Substitutions in a Minibinder Against a Kitasatospora Anti-Sigma Factor Antagonist

The target is an anti-sigma factor antagonist from an unclassified Kitasatospora, possibly one domain of it.

Target sequence: MFNAHMGRVGPGVVVLALEGELDYHSVVQVDEALAAVQEDGPVNVLIADCAALDYCDSTGVSALIRCYTAVQGAGGSFRIAEIPANLGRMFEITGLSSLFTCHDTVAAALKDVAAQAGDGSDEAGAAVPSELTEEGQWR

Starting binder sequence: HKKSFSEKEKDSKKIARILLALFVLDEFMKYKKRNPGLSSKEFDRVIENFVARLEPFYDPKQLEKFKKYLKEQQ

Folding the sequences together gives this model.
């Protein structure tokens, strides 16, 4: 049994909760969930929450790469939280760990996202010379 | 943080290499299912044959990690 639950937790910030076994039979649910949320509105950050992920084979990993590619292609970023140890080993041997930004928890990922957005206070009184020194966002 | 054009090209190369590694892993698992009862020496030889496709793209340390992972699937 597999479930993919999407939830918007902020403007352009989406958490994808993966539950159960991500394999050949279930990857279509991830693809469909991502397509639906991108149709609904911008996805500037997608966080894949693996806390309840029981199994993930190479087909499942390919679906996660598709998520990365789709979000990056739209100008956003992809993050993974709570990777099971066996999946972390697969990431290491294939080199995928150098591509994905990984966090211990969803809360840690959200905190990092908020810190990057808040650090761009370039619009204070000197906004004209305040081209963004880091990733810029309008609030 | 947005990636530059040069960084996107590096990511595409990484993705292609990673997808090849995933393909090799998948084909190895299929082969193992179809060929139960291989001796340890036969298993090691099969691993070497499958991993050979990755040699141009991975350094020797990474290849040894990949081989070790496959041996653990016996």
């Amino acid at each position: 049994m597999f479930n993919a639950h999407m939830g918007r937790v902020g403007p352009g910030v989406v958490v994808l909760a993966l539950e159960g076994e991500l394999d050949y039979h279930s990857v279509v649910q991830v693809d469909e969930a991502l397509a639906a949320v991108q149709e609904d509105g911008p996805v500037n950050v997608l966080i894949a929450d693996c806390a309840a992920l029981d199994y993930c084979d190479s087909t499942g990993v390919s679906a996660l790469i598709r998520c990365y590619t789709a979000v990056q292609g739209a100008g956003g970023s992809f993050r993974i939280a709570e990777i099971p140890a066996n999946l972390g080993r697969m990431f290491e041997i294939t080199g995928l760990s150098s591509l994905f930004t990984c966090h211990d928890t969803v809360a840690a990922a959200l905190k990092d996202v908020a810190a990057q957005a808040g650090d761009g206070s370039d619009e204070a009184g000197a906004a004209v010379p305040s081209e963004l020194t880091e990733e810029g966002q309008w609030r | 943080h947005k990636k530059s054009f040069s960084e996107k090209e590096k990511d595409s190369k990484k993705i292609a290499r990673i997808l090849l590694a995933l393909f090799v892993l998948d084909e190895f698992m299929k082969y193992k299912k179809r060929n139960p009862g291989l001796s340890s020496k036969e298993f090691d030889r099969v691993i070497e044959n499958f991993v050979a496709r990755l040699e141009p793209f991975y350094d020797p340390k990474q290849l040894e990690k990949f081989k070790k992972y496959l041996k653990e699937q016996q």

All structures and effects on binding described here are computed, not measured.

1. The starting binder is the first parent sequence. Its Lys10 has no steady target contact, and its Asp11 hydrogen-bonds to target Tyr68. Is Lys10Pro with Asp11Glu harmful or helpful to the complex? Prediction: Helpful, and this variant becomes the parent sequence. Glu11 keeps the hydrogen bond and also rests against target Tyr68 and Leu99, while Pro10 stays clear. Glutamate's extra reach may explain the gain, though neither substitution is tested alone.

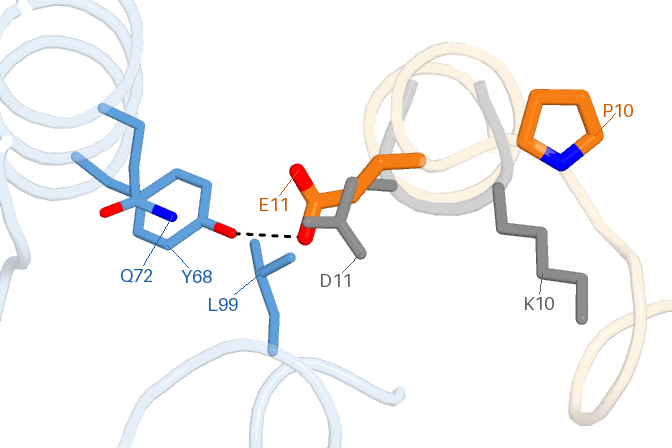
Asp11Glu and Lys10Pro near target Tyr68, Gln72 and Leu99, with old side chains gray, new ones orange and target residues blue. In every panel, a dashed line is a polar contact in that particular model; only those that persist from model to model count as bonds in the text.

2. Binder Leu22, in the first helix, lies against target Ser58 and Val61. Is Leu22Ala an improvement on the parent sequence? Prediction: Yes, and it becomes the new parent. Alanine touches the same residues. Binder Lys14 gains hydrogen bonds to target Ser98, while binder Gln62 loses its bonds to the target backbone. A smaller side chain probably lets the helix settle more comfortably.

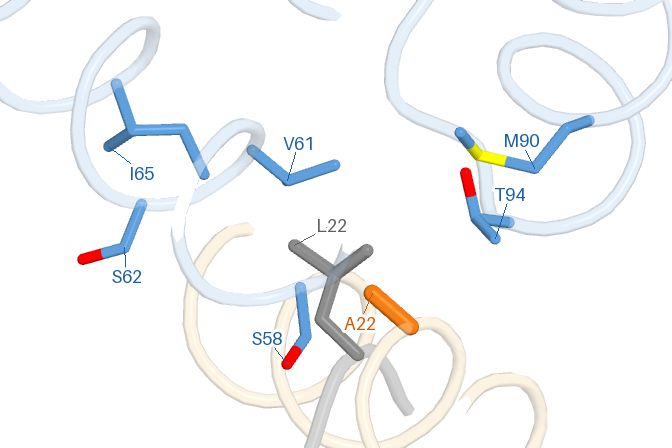
Leu22Ala beside target Ser58, Val61, Ser62 and Met90.

3. Binder Lys14 hydrogen-bonds to target Ser98 and touches target Leu99. If Lys14Leu were made, would binding suffer? Prediction: No, it would hold steady, and the parent stays. Leucine gives up the hydrogen bonds but still meets Leu99. Those bonds may be worth little because water competes for them.

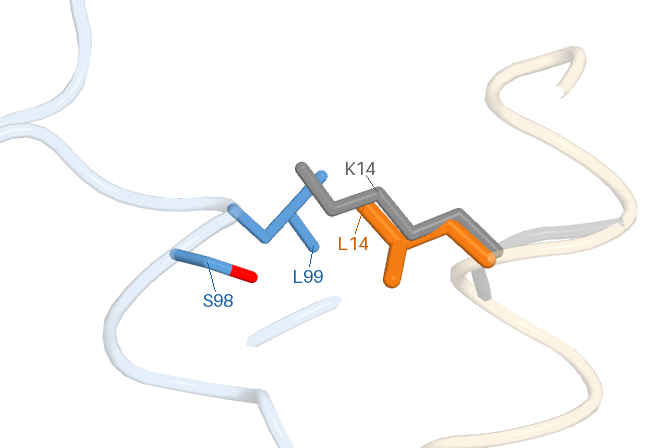
Lys14Leu beside target Ser98 and Leu99.

4. Binder Lys14 contacts target Ser98 and Leu99, binder Leu25 meets target Met90, and binder Phe66 and Tyr69 cover target Ile93, with Tyr69 also reaching Arg89 and Met90. Are Lys14Ile, Leu25Ala, Phe66Leu and Tyr69Asn together harmful or helpful? Prediction: Very harmful, so the parent stays. Ile14 loses steady contact, Ala25 only grazes Ile93, and Leu66 and Asn69 touch Ile93 alone. Reduced cover over this hydrophobic patch is a plausible cause, but no single substitution can be blamed.

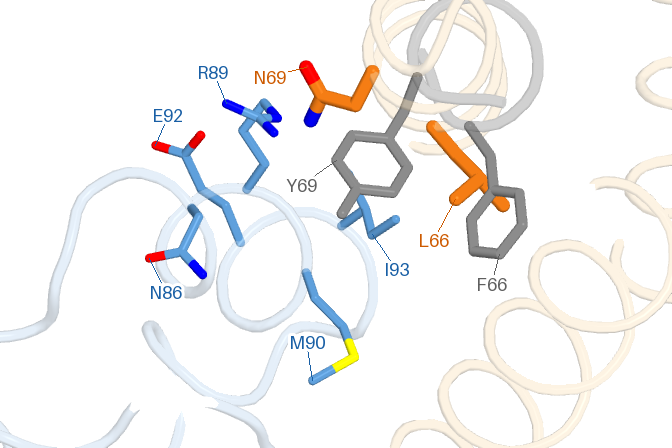
Tyr69Asn and Phe66Leu near target Arg89, Met90 and Ile93.

5. Binder Ile18 nestles against target Thr94, Gly95, Leu96 and Leu99. Binder Asp26 hydrogen-bonds to target Ser58 beside the like-charged Asp57, binder Glu72 forms a salt bridge with target Arg89, and binder Lys3 makes no steady contact. Does combining Lys3Arg, Ile18Pro, Asp26Ser and Glu72Ala improve on the parent? Prediction: No, it is a large step backward and is dropped. The binder shifts, Pro18 retains only Leu96, Ser26 touches Ser58 without hydrogen bonding, and the salt bridge disappears. Proline, which disrupts helices, is a likely contributor.

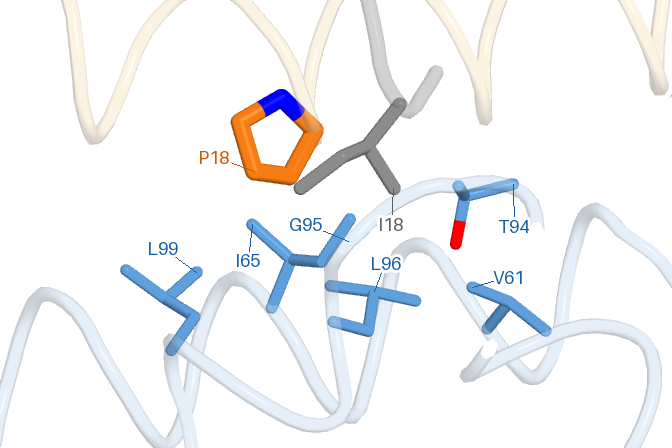
Ile18Pro near target Thr94, Gly95, Leu96 and Leu99.

6. Binder Tyr69 spans target Arg89, Met90 and Ile93, while binder Lys2 has no steady partner. If Lys2Asn and Tyr69Glu were made, would binding suffer? Prediction: Yes, severely, and the parent stays. Glu69 forms a salt bridge with Arg89 and still touches Ile93, but loses Met90. Since Asn2 also stays off the target, the likelier explanation is that a charge pair cannot replace the ring's broad nonpolar surface.

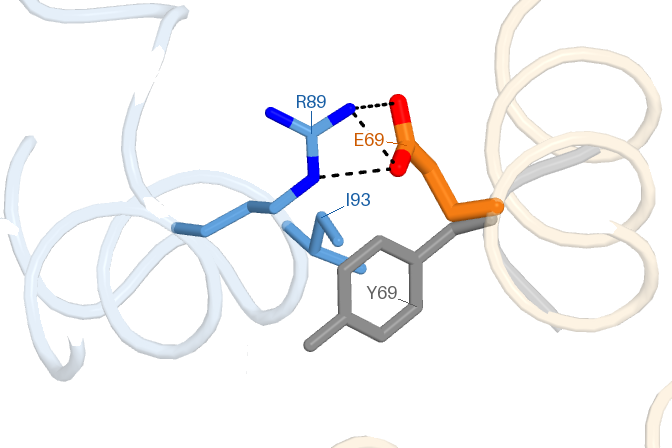
Tyr69Glu near target Arg89 and Ile93, with the old binder superimposed on the new pose.

7. Binder Leu19 sits against target Ser62 and Ile65. Is Leu19Trp harmful or helpful to the complex? Prediction: Harmful, so it is not kept. Tryptophan touches only Ser62, and binder Glu11 loses contact with target Leu99. The rigid indole is probably too bulky to lie where leucine does.

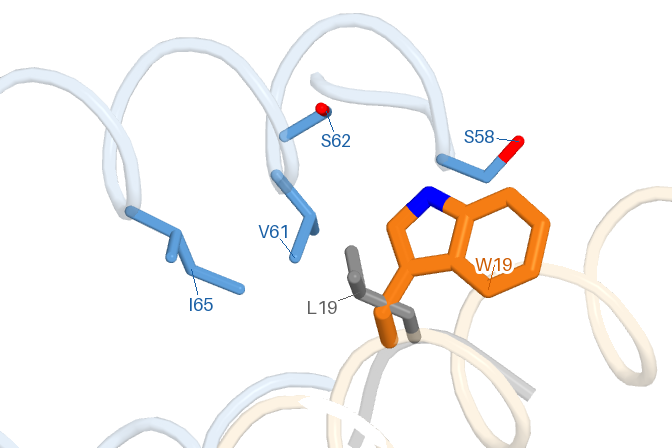
Leu19Trp beside target Ser58, Val61, Ser62 and Ile65.

8. Binder Tyr58, in a loop, hydrogen-bonds to the backbone of target Thr94, and binder Glu72 pairs with target Arg89. Binder Lys2 and Lys3 lack steady contacts. Is a variant with Lys2Glu, Lys3Met, Tyr58His and Glu72Val an improvement? Prediction: No, it is roughly equal, and the parent stays. None of the new residues holds the target steadily. The hydrogen bond and salt bridge appear dispensable here, unless the other substitutions offset their loss.

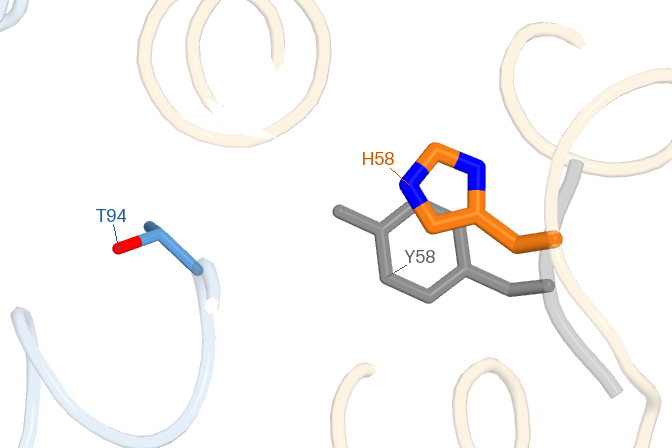
Tyr58His near target Thr94.

9. Binder Ile18 lies along target Thr94 to Leu96 and Leu99, and binder Tyr69 covers target Arg89, Met90 and Ile93. Binder Asp26 and Tyr58 hydrogen-bond to target Ser58 and Thr94, respectively. Would binding suffer with Ile18Tyr, Asp26His, Tyr58Ser and Tyr69Glu? Prediction: Yes, greatly, and the variant is dropped. The model cannot place the binder reliably, so no new contacts can be read. Tyr69Glu also appears in variant 6, which makes it a suspect, though any of the others may contribute.

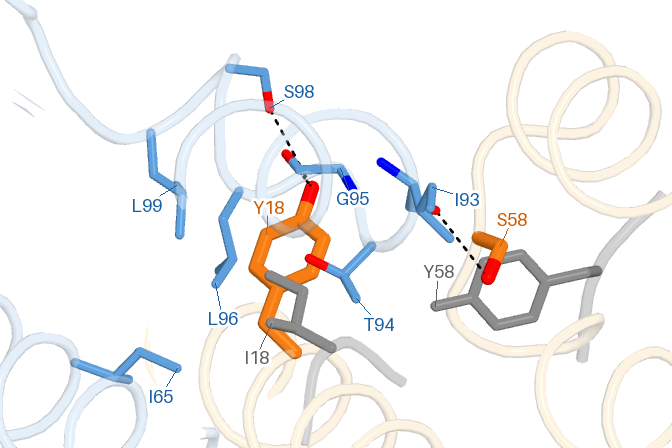
Ile18Tyr and Tyr58Ser near target Ile93, Thr94, Gly95 and Leu96.

10. Binder Leu19 meets target Ser62 and Ile65, binder Ala21 touches target Thr94, and binder Lys2 and Lys3 have no steady partners. Are Lys2Glu, Lys3Tyr, Leu19Phe and Ala21Asn together harmful or helpful? Prediction: Strongly harmful, so the parent stays. Asn21 adds a hydrogen bond to the Thr94 backbone, but binder Ile18 loses Thr94, and Phe19, like tryptophan before it, loses Ile65. Added bulk at binder positions 19 and 21 may keep the helix from seating well.

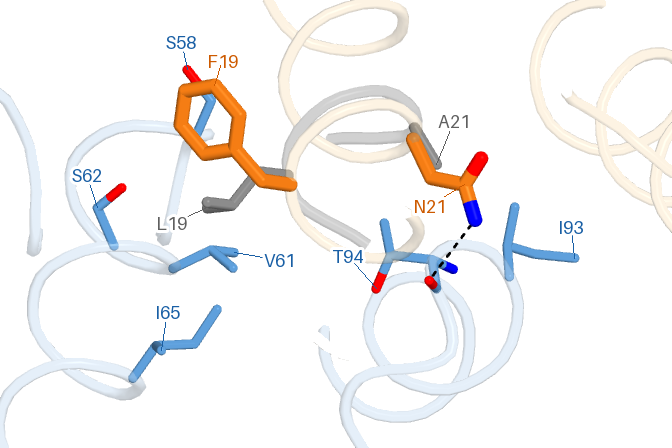
Leu19Phe and Ala21Asn near target Ser62, Ile65 and Thr94.

11. Binder Arg17, in the first helix, makes no steady target contact. Does Arg17Lys improve on the parent sequence? Prediction: No, they are about level, and the parent stays. Lysine keeps the charge and also stays off the target, which probably explains the tie. Binder Tyr58 loses its hydrogen bond to target Thr94 without evident cost.

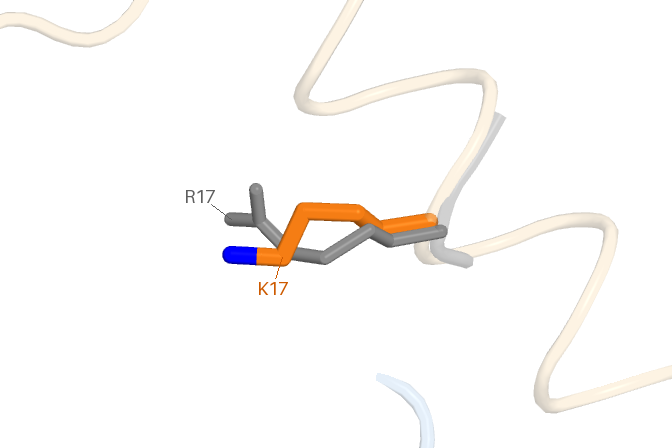
Arg17Lys, with no target residue close enough to be drawn.

12. Binder Ala21 touches target Thr94, binder Phe23 grazes target Ser58, binder Glu72 pairs with target Arg89, and binder Lys30 has no steady partner. If Ala21Gly, Phe23Met, Lys30Arg and Glu72Asp were made, would binding suffer? Prediction: No, it would actually improve, and this variant becomes the parent. Asp72 keeps the salt bridge, Gly21 and Met23 only brush the target, and Arg30 stays clear. Binder Tyr58 now leans on Thr94 and binder Gln62 hydrogen-bonds to the backbone of target Ile93, while binder Leu25 loosens from target Met90. Glycine may leave room for this rearrangement, but the credit belongs to the set.

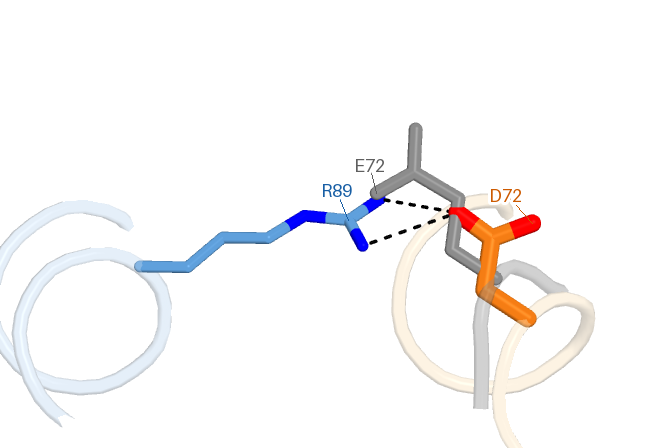
Glu72Asp beside target Arg89.

13. Binder Glu11 and Lys14 hydrogen-bond to target Tyr68 and Ser98, respectively. Binder Ala22 meets target Ser58 and Val61, and binder Tyr58 holds target Thr94. Are Glu11Lys, Lys14Arg, Ala22Leu and Tyr58Asp together harmful or helpful? Prediction: Very harmful, and none is kept. Lys11 loses the Tyr68 bond, Arg14 keeps its bond to the Ser98 backbone, Leu22 additionally reaches Thr94, and Asp58 disengages. Undoing the favorable Leu22Ala substitution may contribute, as may the charge reversal at position 11.

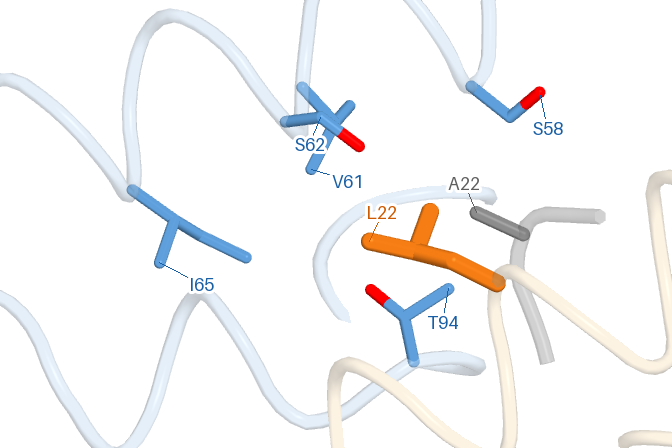
Ala22Leu beside target Ser58, Val61 and Thr94.

14. Binder Leu25 now only skims target Met90, Ile93 and Thr94. Is Leu25Val an improvement on the parent? Prediction: No, it is roughly equal, and the parent stays. Valine just brushes Met90. With so little contact to lose, a slightly smaller hydrophobic residue seems to serve equally well.

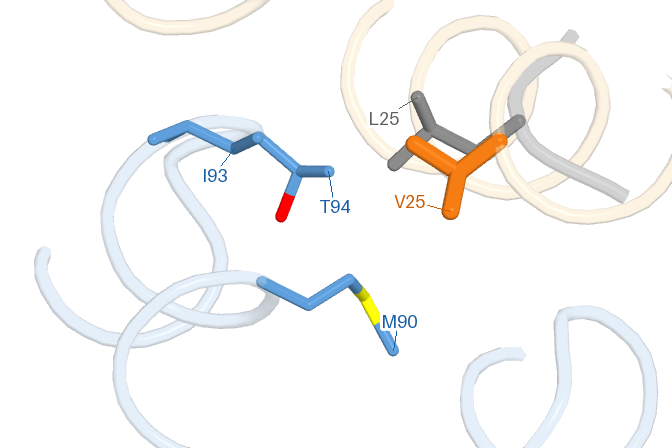
Leu25Val near target Met90, Ile93 and Thr94.

15. Binder Leu25 again starts in light contact with target Met90, Ile93 and Thr94. If Leu25Tyr were made, would binding suffer? Prediction: Yes, badly, so leucine stays. Tyrosine presses against Met90 and Ile93, but binder Gln62 loses its packing against Ile93 and binder Asp72 its salt bridge to target Arg89. The ring may wedge the binder's third helix away, so more local contact need not mean a better fit.

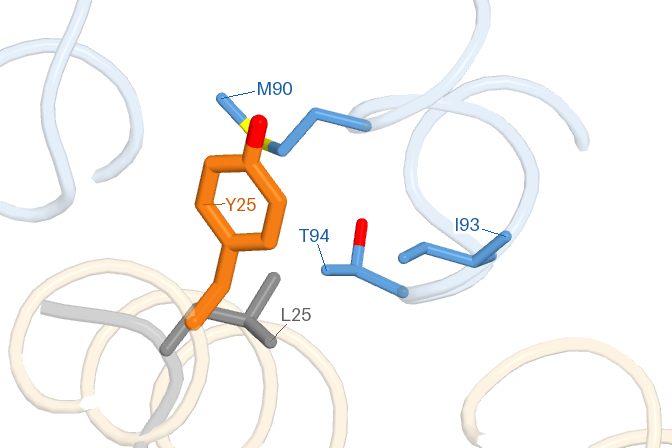
Leu25Tyr near target Met90, Ile93 and Thr94.

16. Binder Ile15 rests against target Ile65 and Leu99, and binder Phe66 against target Ile93 and Thr94. Is Ile15Lys with Phe66Leu harmful or helpful? Prediction: Harmful, and the parent stays. Lys15 keeps those contacts, reaches target Tyr68 and hydrogen-bonds to target Thr69. However, Leu66 loses Thr94, binder Leu19 loses Ile65, and binder Gln62 releases Ile93. Either a charge amid nonpolar residues or the missing ring could be responsible.

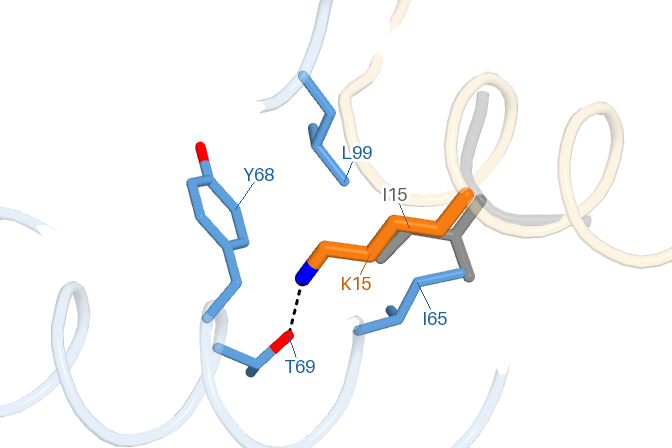
Ile15Lys near target Ile65, Tyr68, Thr69 and Leu99, with the old binder superimposed on the new pose.

17. Binder Leu19 contacts target Ser62 and Ile65. Does Leu19Asn improve on the parent sequence? Prediction: No, it comes out about even and is not adopted. Asparagine lightly touches target Val61, Ser62 and Ile65. Together with the aromatic variants, this suggests that avoiding bulk matters more here than being hydrophobic.

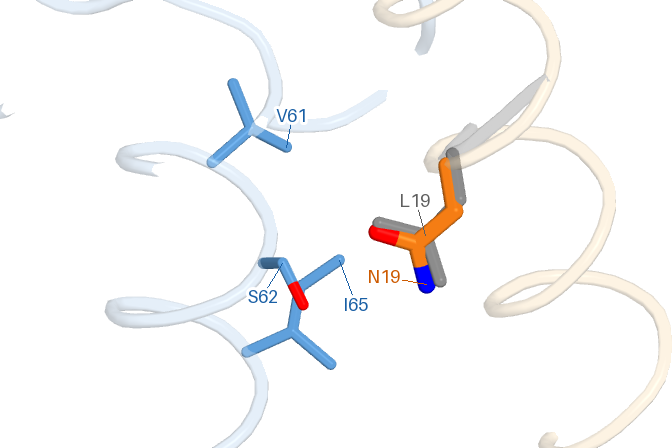
Leu19Asn beside target Val61, Ser62 and Ile65.

The best design is variant 12, which carries Lys10Pro, Asp11Glu, Ala21Gly, Leu22Ala, Phe23Met, Lys30Arg and Glu72Asp. Its modelled interface is confident, and it is predicted to bind far better than the starting binder.

Final binder sequence: HKKSFSEKEPESKKIARILLGAMVLDEFMRYKKRNPGLSSKEFDRVIENFVARLEPFYDPKQLEKFKKYLKDQQ

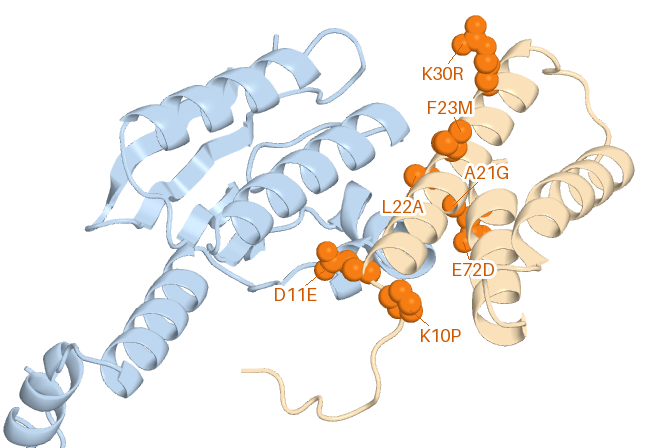
The final complex, with the target pale blue, the binder pale orange and side chains that differ from the start as orange spheres.

The predictions favor a binder that covers the target's nonpolar surface without crowding it. On the binder's first helix, that means branched hydrophobic residues at 15 and 18, facing target Ile65, Leu99 and Thr94 to Leu96. On its third helix, it means aromatic rings at 66 and 69 over target Ile93. Binder Glu11 and Asp26 supply hydrogen bonds to target Tyr68 and Ser58. Support for all these positions comes from combined substitutions, so their individual weights are uncertain.

Single substitutions give firmer guidance on size: the predictions favor alanine over leucine at binder position 22, leucine or asparagine at 19, and leucine or valine at 25. Glycine at 21 belongs to a favorable set, while the polar contacts of binder residues 14, 58 and 72 appear more expendable. The predictions argue against large rings at 19 and 25 and, less directly, against proline at 18 or trading the ring at 69 for a charge.